# A minibinder against the copper resistance protein CopC

Target, CopC from Acetobacteraceae (possibly a single domain of the protein): MNSQPGADATTAAPGDIELRFSEAPLARLSGVELQTASGAVIPVSSKGMDKNMLVVIPQHPLKTGSYTVKWHVVTADTHRTQGAFAFTVR

Starting design, a 92-residue minibinder: GILYDVYINGERFIAGAVIEAPDADDPGERWVYFIFPAKYRDALERHRRKKPARISVTLPGGRKIRATMNYVNAPDDDDDDEVTVEAEIDPN

Predicted structure:
């Protein structure tokens, strides 16, 4: 899995968060959650793109601070994988 | 197709599909996905926030699944009429 923002990156507030996977996710069974450093869940929407990508769009512009992205993916063989990464908005 | 009576904190919802998936790294972690009409989105999200959101369903053949809701994946635009719930199947 590769992401933009990258894991542990410090960046200006992104308009979206992009996660690219080596195996195509079933977008309807897959999901991404965005949290503040305190663990509060930030409202987002997500969608599949380009076969192998999930795009996460925050409802509101992200403020300065640290964020955790938690994700799960189900592939066509009905196996689940999961992970997390963090980034910082300056 | 088959419809499923899914109870979440005792409230009845009707799902169009129930799909089980093992975790690739830990097969003992068992996950289940419920596909609902999008009209249930707000009610499902309210249950998810109440932690724990306990789910039960009886499958064809009588097998029962008890699970705890983890995630609600709502469609991101107006061209999808379904919402998916991910839940972790409770240990024995």
């Amino acid at each position: 899995m590769n992401s933009q923002p990258g894991a542990d990156a410090t960046t200006a507030a992104p308009g979206d968060i992009e996660l690219r996977f080596s195996e195509a996710p079933l977008a309807r069974l897959s999901g991404v959650e965005l949290q503040t450093a305190s663990g509060a869940v930030i409202p987002v929407s997500s969608k599949g793109m380009d076969k192998n990508m999930l795009v996460v769009i925050p409802q509101h512009p992200l403020k300065t601070g640290s964020y955790t992205v938690k994700w799960h993916v189900v592939t066509a063989d009905t196996h689940r994988t999961q992970g997390a990464f963090a980034f910082t908005v300056r | 197709g088959i419809l499923y009576d899914v109870y979440i904190n005792g409230e009845r919802f009707i799902a169009g599909a129930v799909i089980e998936a093992p975790d690739a790294d830990d097969p003992g972690e068992r996950w289940v996905y419920f596909i609902f009409p999008a009209k249930y989105r707000d009610a499902l999200e309210r249950h998810r926030r109440k932690k724990p959101a306990r789910i039960s369903v009886t499958l064809p053949g009588g097998r029962k699944i008890r699970a705890t809701m983890n995630y609600v994946n709502a469609p991101d635009d107006d061209d999808d009429d379904e919402v998916t719930v991910e839940a972790e199947i409770d240990p024995n």

The site on CopC includes helical Arg28 and Leu29, a strand surface bearing His72, Val74, Thr78 and Arg80, and the stretch from Val44 to Lys47. All structures and binding outcomes here come from prediction, and none has been measured. Each mutant is made from and compared with the working design, the best so far.

## The binder's sheet

The first mutant changes glutamate 82 to aspartate and threonine 84 to valine. Glu82 forms a salt bridge with the target's Arg28, while Thr84 hydrogen-bonds to that arginine's backbone and rests against Leu29. Predicted binding is essentially unchanged, and neither substitution is kept. Asp82 retains the bridge and Val84 lies against Arg28 and Leu29, which may offset the lost hydrogen bond.

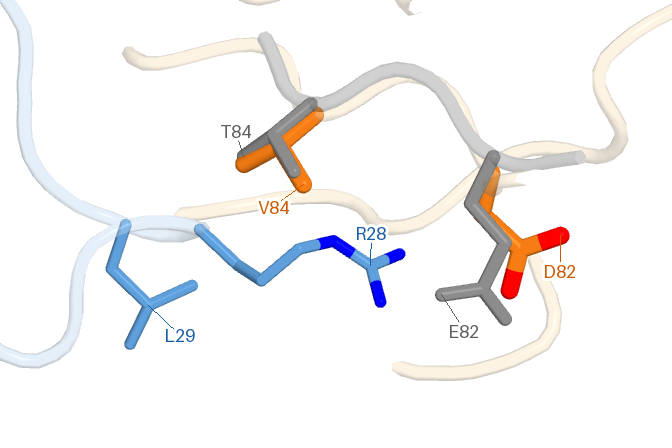
Glutamate 82 to aspartate and threonine 84 to valine beside Arg28 and Leu29, with old side chains gray, new ones orange and target residues blue. Dashes in these pictures mark polar contacts in a single prediction; the text follows the consensus of the predictions, so the two can differ.

Next comes threonine 84 to glutamine, at the same contact with Arg28 and Leu29. This is predicted to weaken binding. The mutant has no reliable pose; a long side chain may fit poorly where compact threonine and valine both sit.

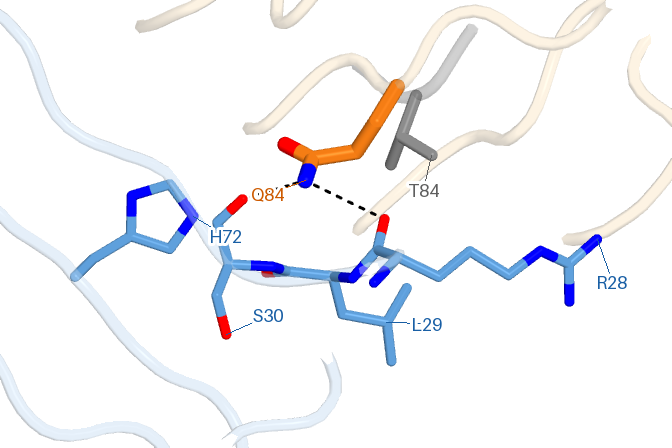
Threonine 84 to glutamine, with the target's Arg28, Leu29, Ser30 and His72.

Aspartate 23 to glutamate is paired with glutamate 86 to glutamine. Both original residues form salt bridges with the target's Arg80, and Glu86 also lies against His72 and hydrogen-bonds to it. The mutant is far inferior by the score and cannot be placed with confidence. Losing the charge at 86 is a plausible cause, though the two effects cannot be separated.

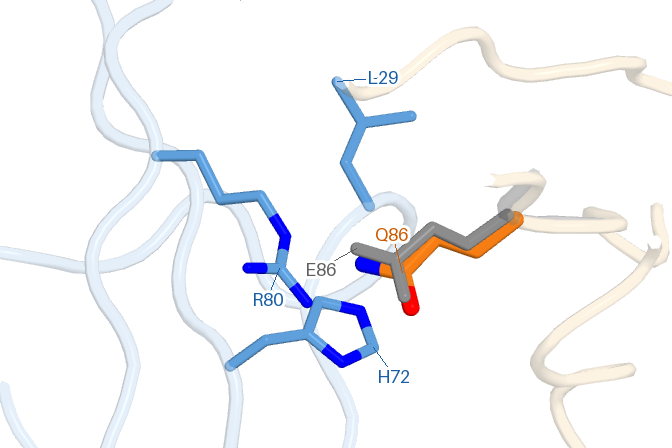
Glutamate 86 to glutamine, laid onto the earlier design's pose, with the target's Leu29, His72 and Arg80.

Glutamate 20 to lysine reverses a charge that only grazes the target's Thr78. It is predicted to weaken binding sharply, leaving the pose uncertain. So slight a contact does not explain this, although a positive charge may be unwelcome near Arg80.

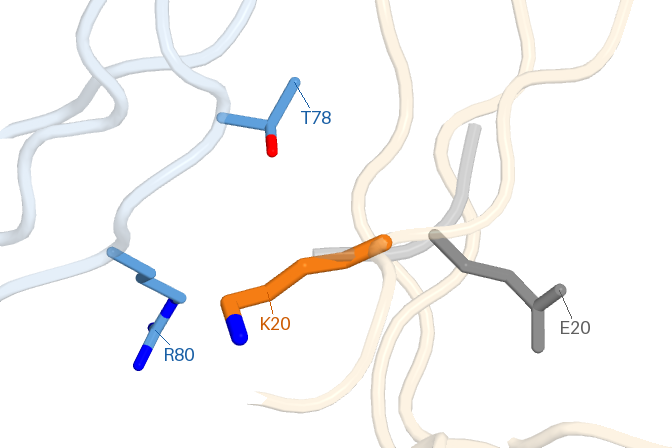
Glutamate 20 to lysine, with the target's Thr78 and Arg80.

Glutamate 86 to asparagine alters the partner of His72 and Arg80 on its own. The mutant is inferior by the score, and no dependable pose emerges. A shorter, neutral amide cannot form the salt bridge and probably struggles to span both target residues.

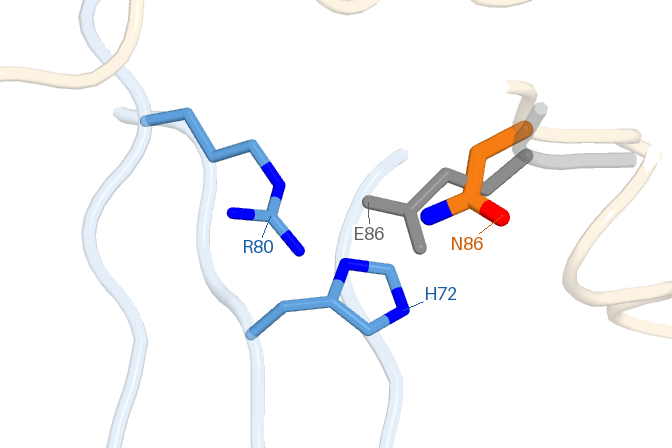
Glutamate 86 to asparagine, with the target's His72 and Arg80.

Tyrosine 33 to lysine comes with isoleucine 35 to glutamine. Tyr33 covers the target's Leu29 and Val74 and hydrogen-bonds to Arg80, while Ile35 brushes Arg28 and Leu29. Together they are predicted to weaken binding greatly, and the model settles on no clear arrangement. Replacing a ring on a hydrophobic patch with a charge looks costly, but neither substitution is isolated.

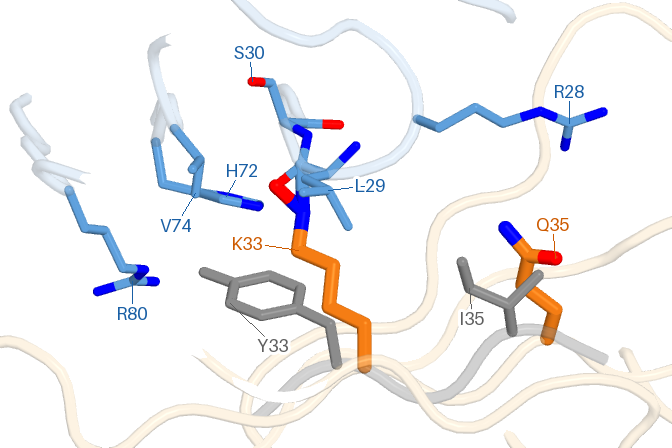
Tyrosine 33 to lysine and isoleucine 35 to glutamine, with the target's Arg28, Leu29, Val74 and Arg80 among the residues shown.

Isoleucine 35 to methionine changes only that light contact with Arg28 and Leu29. The score stays about level, so isoleucine remains. Met35 leans on Arg28, apparently adding little at this margin of the interface.

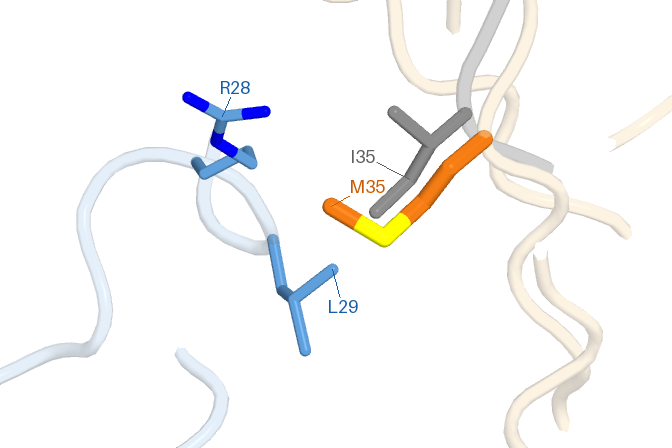
Isoleucine 35 to methionine, with the target's Arg28 and Leu29.

Tryptophan 31 to aspartate replaces a ring that lies against the target's Arg80. This mutant is much inferior by the score, with no trustworthy pose. Although aspartate could pair with arginine in principle, the broad aromatic face probably provides packing that a small acid cannot.

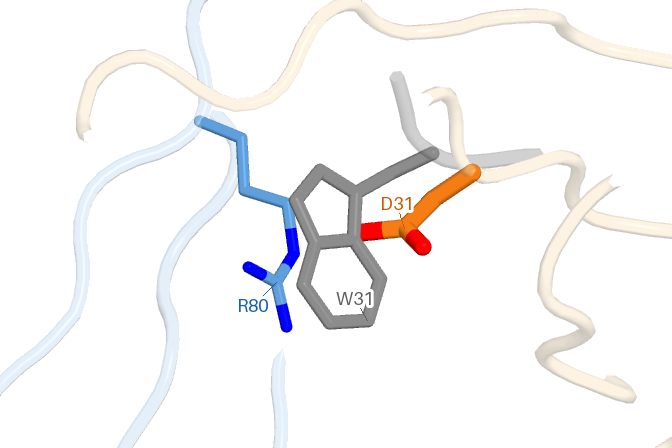
Tryptophan 31 to aspartate, with the target's Arg80.

Glutamate 86 to histidine returns to the contact with His72 and Arg80. The substitution is predicted to weaken binding severely, and the binder's placement becomes uncertain. The ring lacks a negative charge and may also crowd the two target side chains.

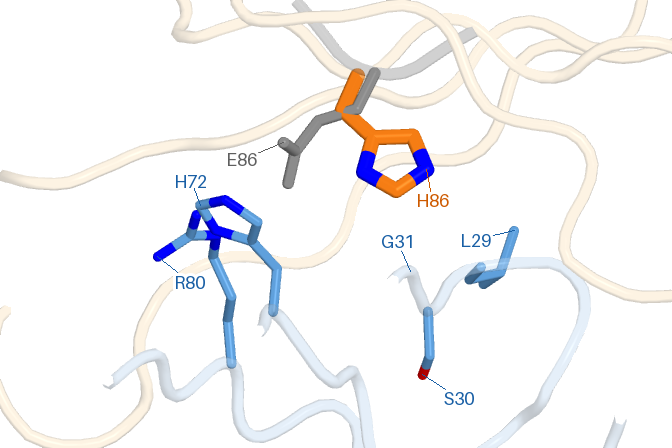
Glutamate 86 to histidine, with the target's His72, Arg80 and Leu29 to Gly31.

## The loop by Lys47 and the neighboring strands

Aspartate 76 to proline alters a loop residue lying along the target's Ser45, Ser46 and Lys47. Predicted binding holds about steady, and the substitution is not adopted. Pro76 touches only Lys47, suggesting that the aspartate's other contacts matter little.

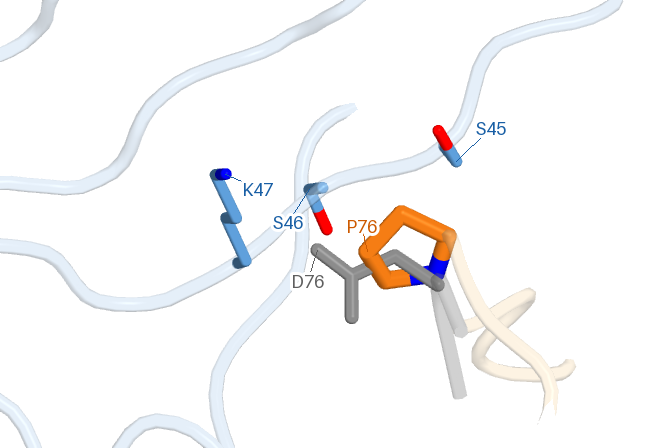
Aspartate 76 to proline, with the target's Ser45, Ser46 and Lys47.

Glutamate 86 to serine puts a small residue in place of the link to His72 and Arg80. It is inferior by the score. Ser86 scarcely reaches His72 and loses the salt bridge, while the binder's Tyr33 gains packing against both target residues. Every replacement at 86 fares worse, which points to a need for glutamate's charge and reach.

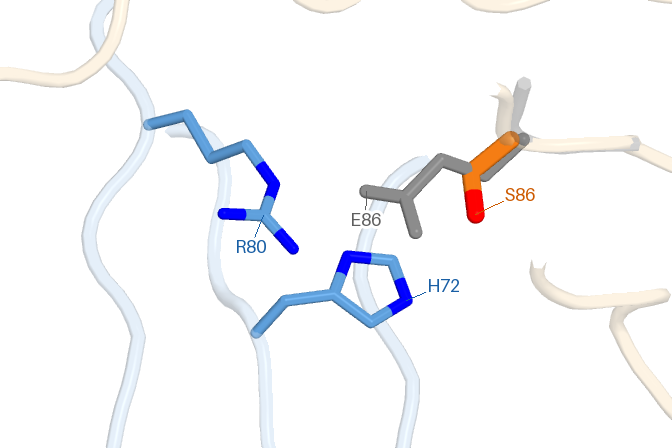
Glutamate 86 to serine, with the target's His72 and Arg80.

Isoleucine 35 to valine trims the side chain that skims Arg28 and Leu29. The score hardly moves, and the working design stands. Val35 makes no consistent target contact, while the binder's Asn73 gains a hydrogen bond to the Arg28 backbone. Position 35 seems tolerant of different hydrophobic residues.

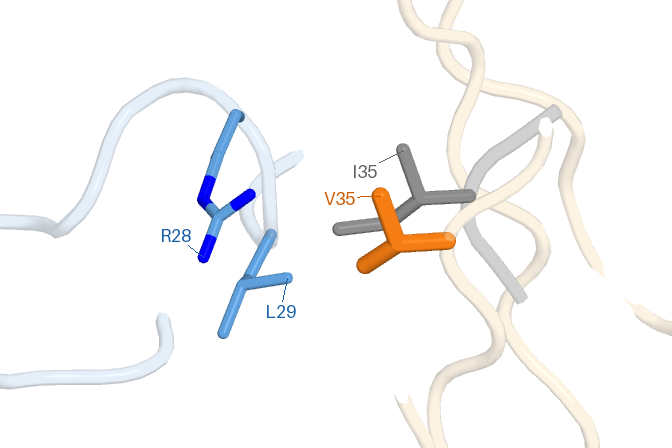
Isoleucine 35 to valine, with the target's Arg28 and Leu29.

Aspartate 77 to glutamate lengthens a loop residue with no lasting target contact. This is predicted to strengthen binding, and the mutant becomes the working design. Glu77 forms a salt bridge with the target's Lys47, presumably because the extra methylene brings its charge within range.

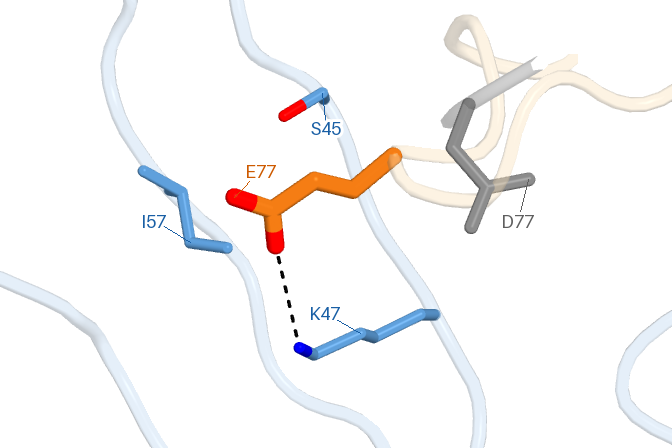
Aspartate 77 to glutamate, with the target's Ser45, Lys47 and Ile57.

## The strand running from Arg28 to Arg80

Alanine 17 to glutamate changes a strand residue that does not steadily touch CopC. The mutant is superior by the score and is carried forward. Glu17 gives the target's Arg28 another salt bridge, the likely source of the gain. Elsewhere, the binder's Tyr33 now meets His72, and Glu77 packs against and hydrogen-bonds to Ser45.

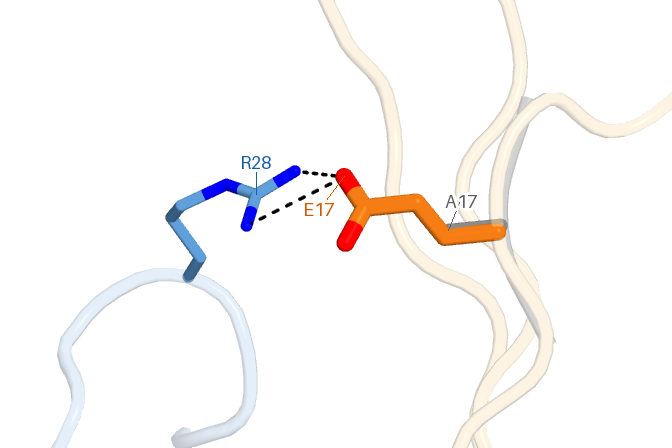
Alanine 17 to glutamate, with the target's Arg28.

Proline 22 to lysine affects a residue whose backbone hydrogen-bonds to that of the target's Arg80. It is predicted to strengthen binding and joins the working design. Lys22 keeps that bond and adds one to the Thr78 backbone, against which residue the binder's Ala21 now packs. The Asp23 bridge to Arg80 and the Tyr33 contact with His72 are lost. Proline has no backbone NH, so the benefit may come from supplying that donor more than from lysine's charge.

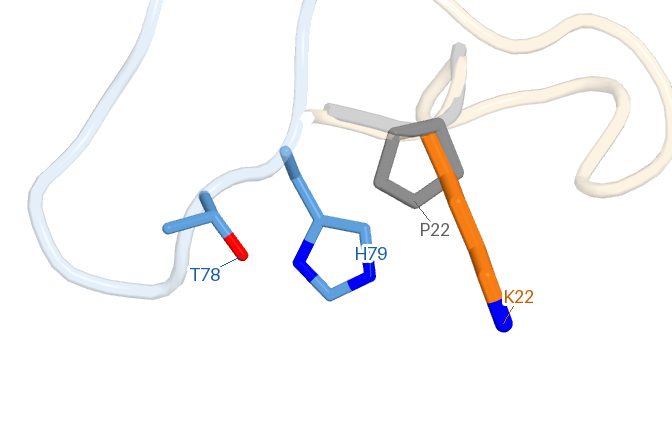
Proline 22 to lysine, with the target's Thr78 and His79.

## The helix and the loop by Ser46

Arginine 48 to histidine is combined with proline 75 to arginine. Helical Arg48 is in marginal contact with the target's Glu33, and Pro75 shares a backbone hydrogen bond with Ser46. The pair is superior by the score, and both are kept. Each position retains its contact. The binder's Ile35 now rests on Arg28, while Glu77 leaves Ile57 and Thr84 leaves Leu29. These shifts do not explain the gain, and neither substitution can be credited alone.

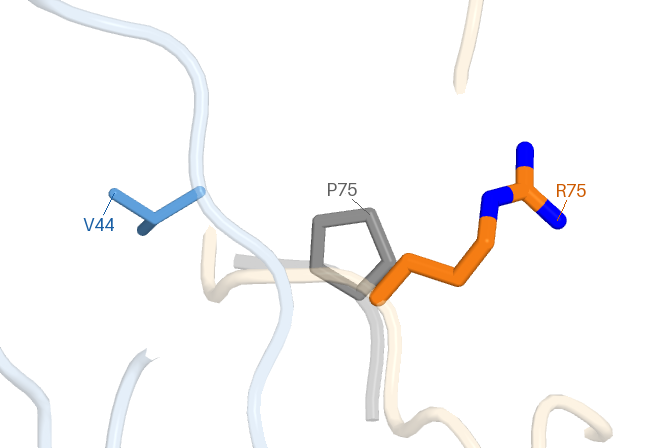
Proline 75 to arginine, with the target's Val44.

Arginine 75 to aspartate reverses the charge of the residue backbone-bonded to the target's Ser46. It is predicted to weaken binding markedly, so arginine stays. Asp75 touches Ser45 and hydrogen-bonds to the Ser46 backbone, and the binder's Thr84 regains Leu29. However, Ala74 loses its packing on Val44 and Ser45, and Glu77 loses its backbone bond with Ser46. Another acid in this already acidic loop may pull it out of shape.

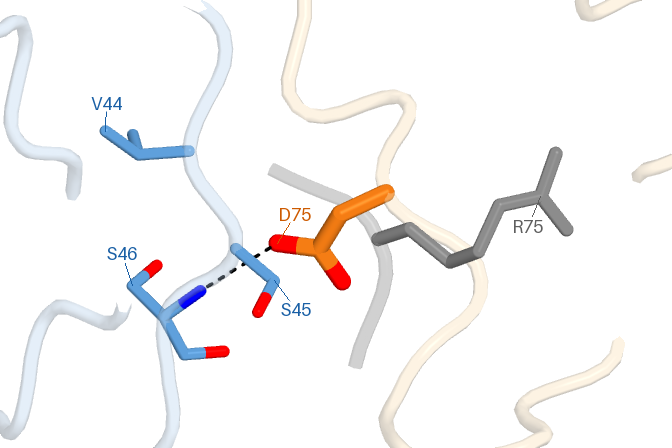
Arginine 75 to aspartate, with the target's Val44, Ser45 and Ser46.

## The whole interface

The best design carries Glu17, Lys22, His48, Arg75 and Glu77. It is far superior to the start by the score, and its interface is predicted with confidence.

Final design: GILYDVYINGERFIAGEVIEAKDADDPGERWVYFIFPAKYRDALERHHRKKPARISVTLPGGRKIRATMNYVNARDEDDDDEVTVEAEIDPN

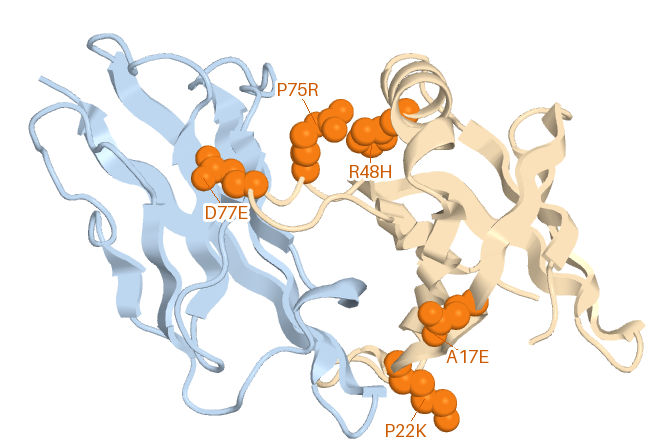
The final complex, with the target pale blue, the binder pale orange and side chains that differ from the start as orange spheres.

The predictions favor acids facing the target's two arginines: Glu17 and an acid at 82 for Arg28, and Glu86 for Arg80 and His72. They also favor aromatic packing, with Trp31 on Arg80 and Tyr33 over Leu29 and Val74. Ile19 on Leu29 and Tyr71 on Gly31 and His72 add to this surface, though neither is varied. Position 84 suits a compact, branched side chain, and 35 accepts several hydrophobic ones.

At the edges, the predictions favor a residue at 22 whose backbone can pair with both Thr78 and Arg80, and a loop that holds Ala74, Arg75 and Glu77 along Val44 to Ser46. Glutamate is preferred to aspartate at 77, although in the final model its main partners are Ser45 and Ser46 rather than Lys47. The changes to avoid, on these predictions, are replacing Glu86, stripping away the aromatic rings, and placing lysine at 20, glutamine at 84 or aspartate at 75.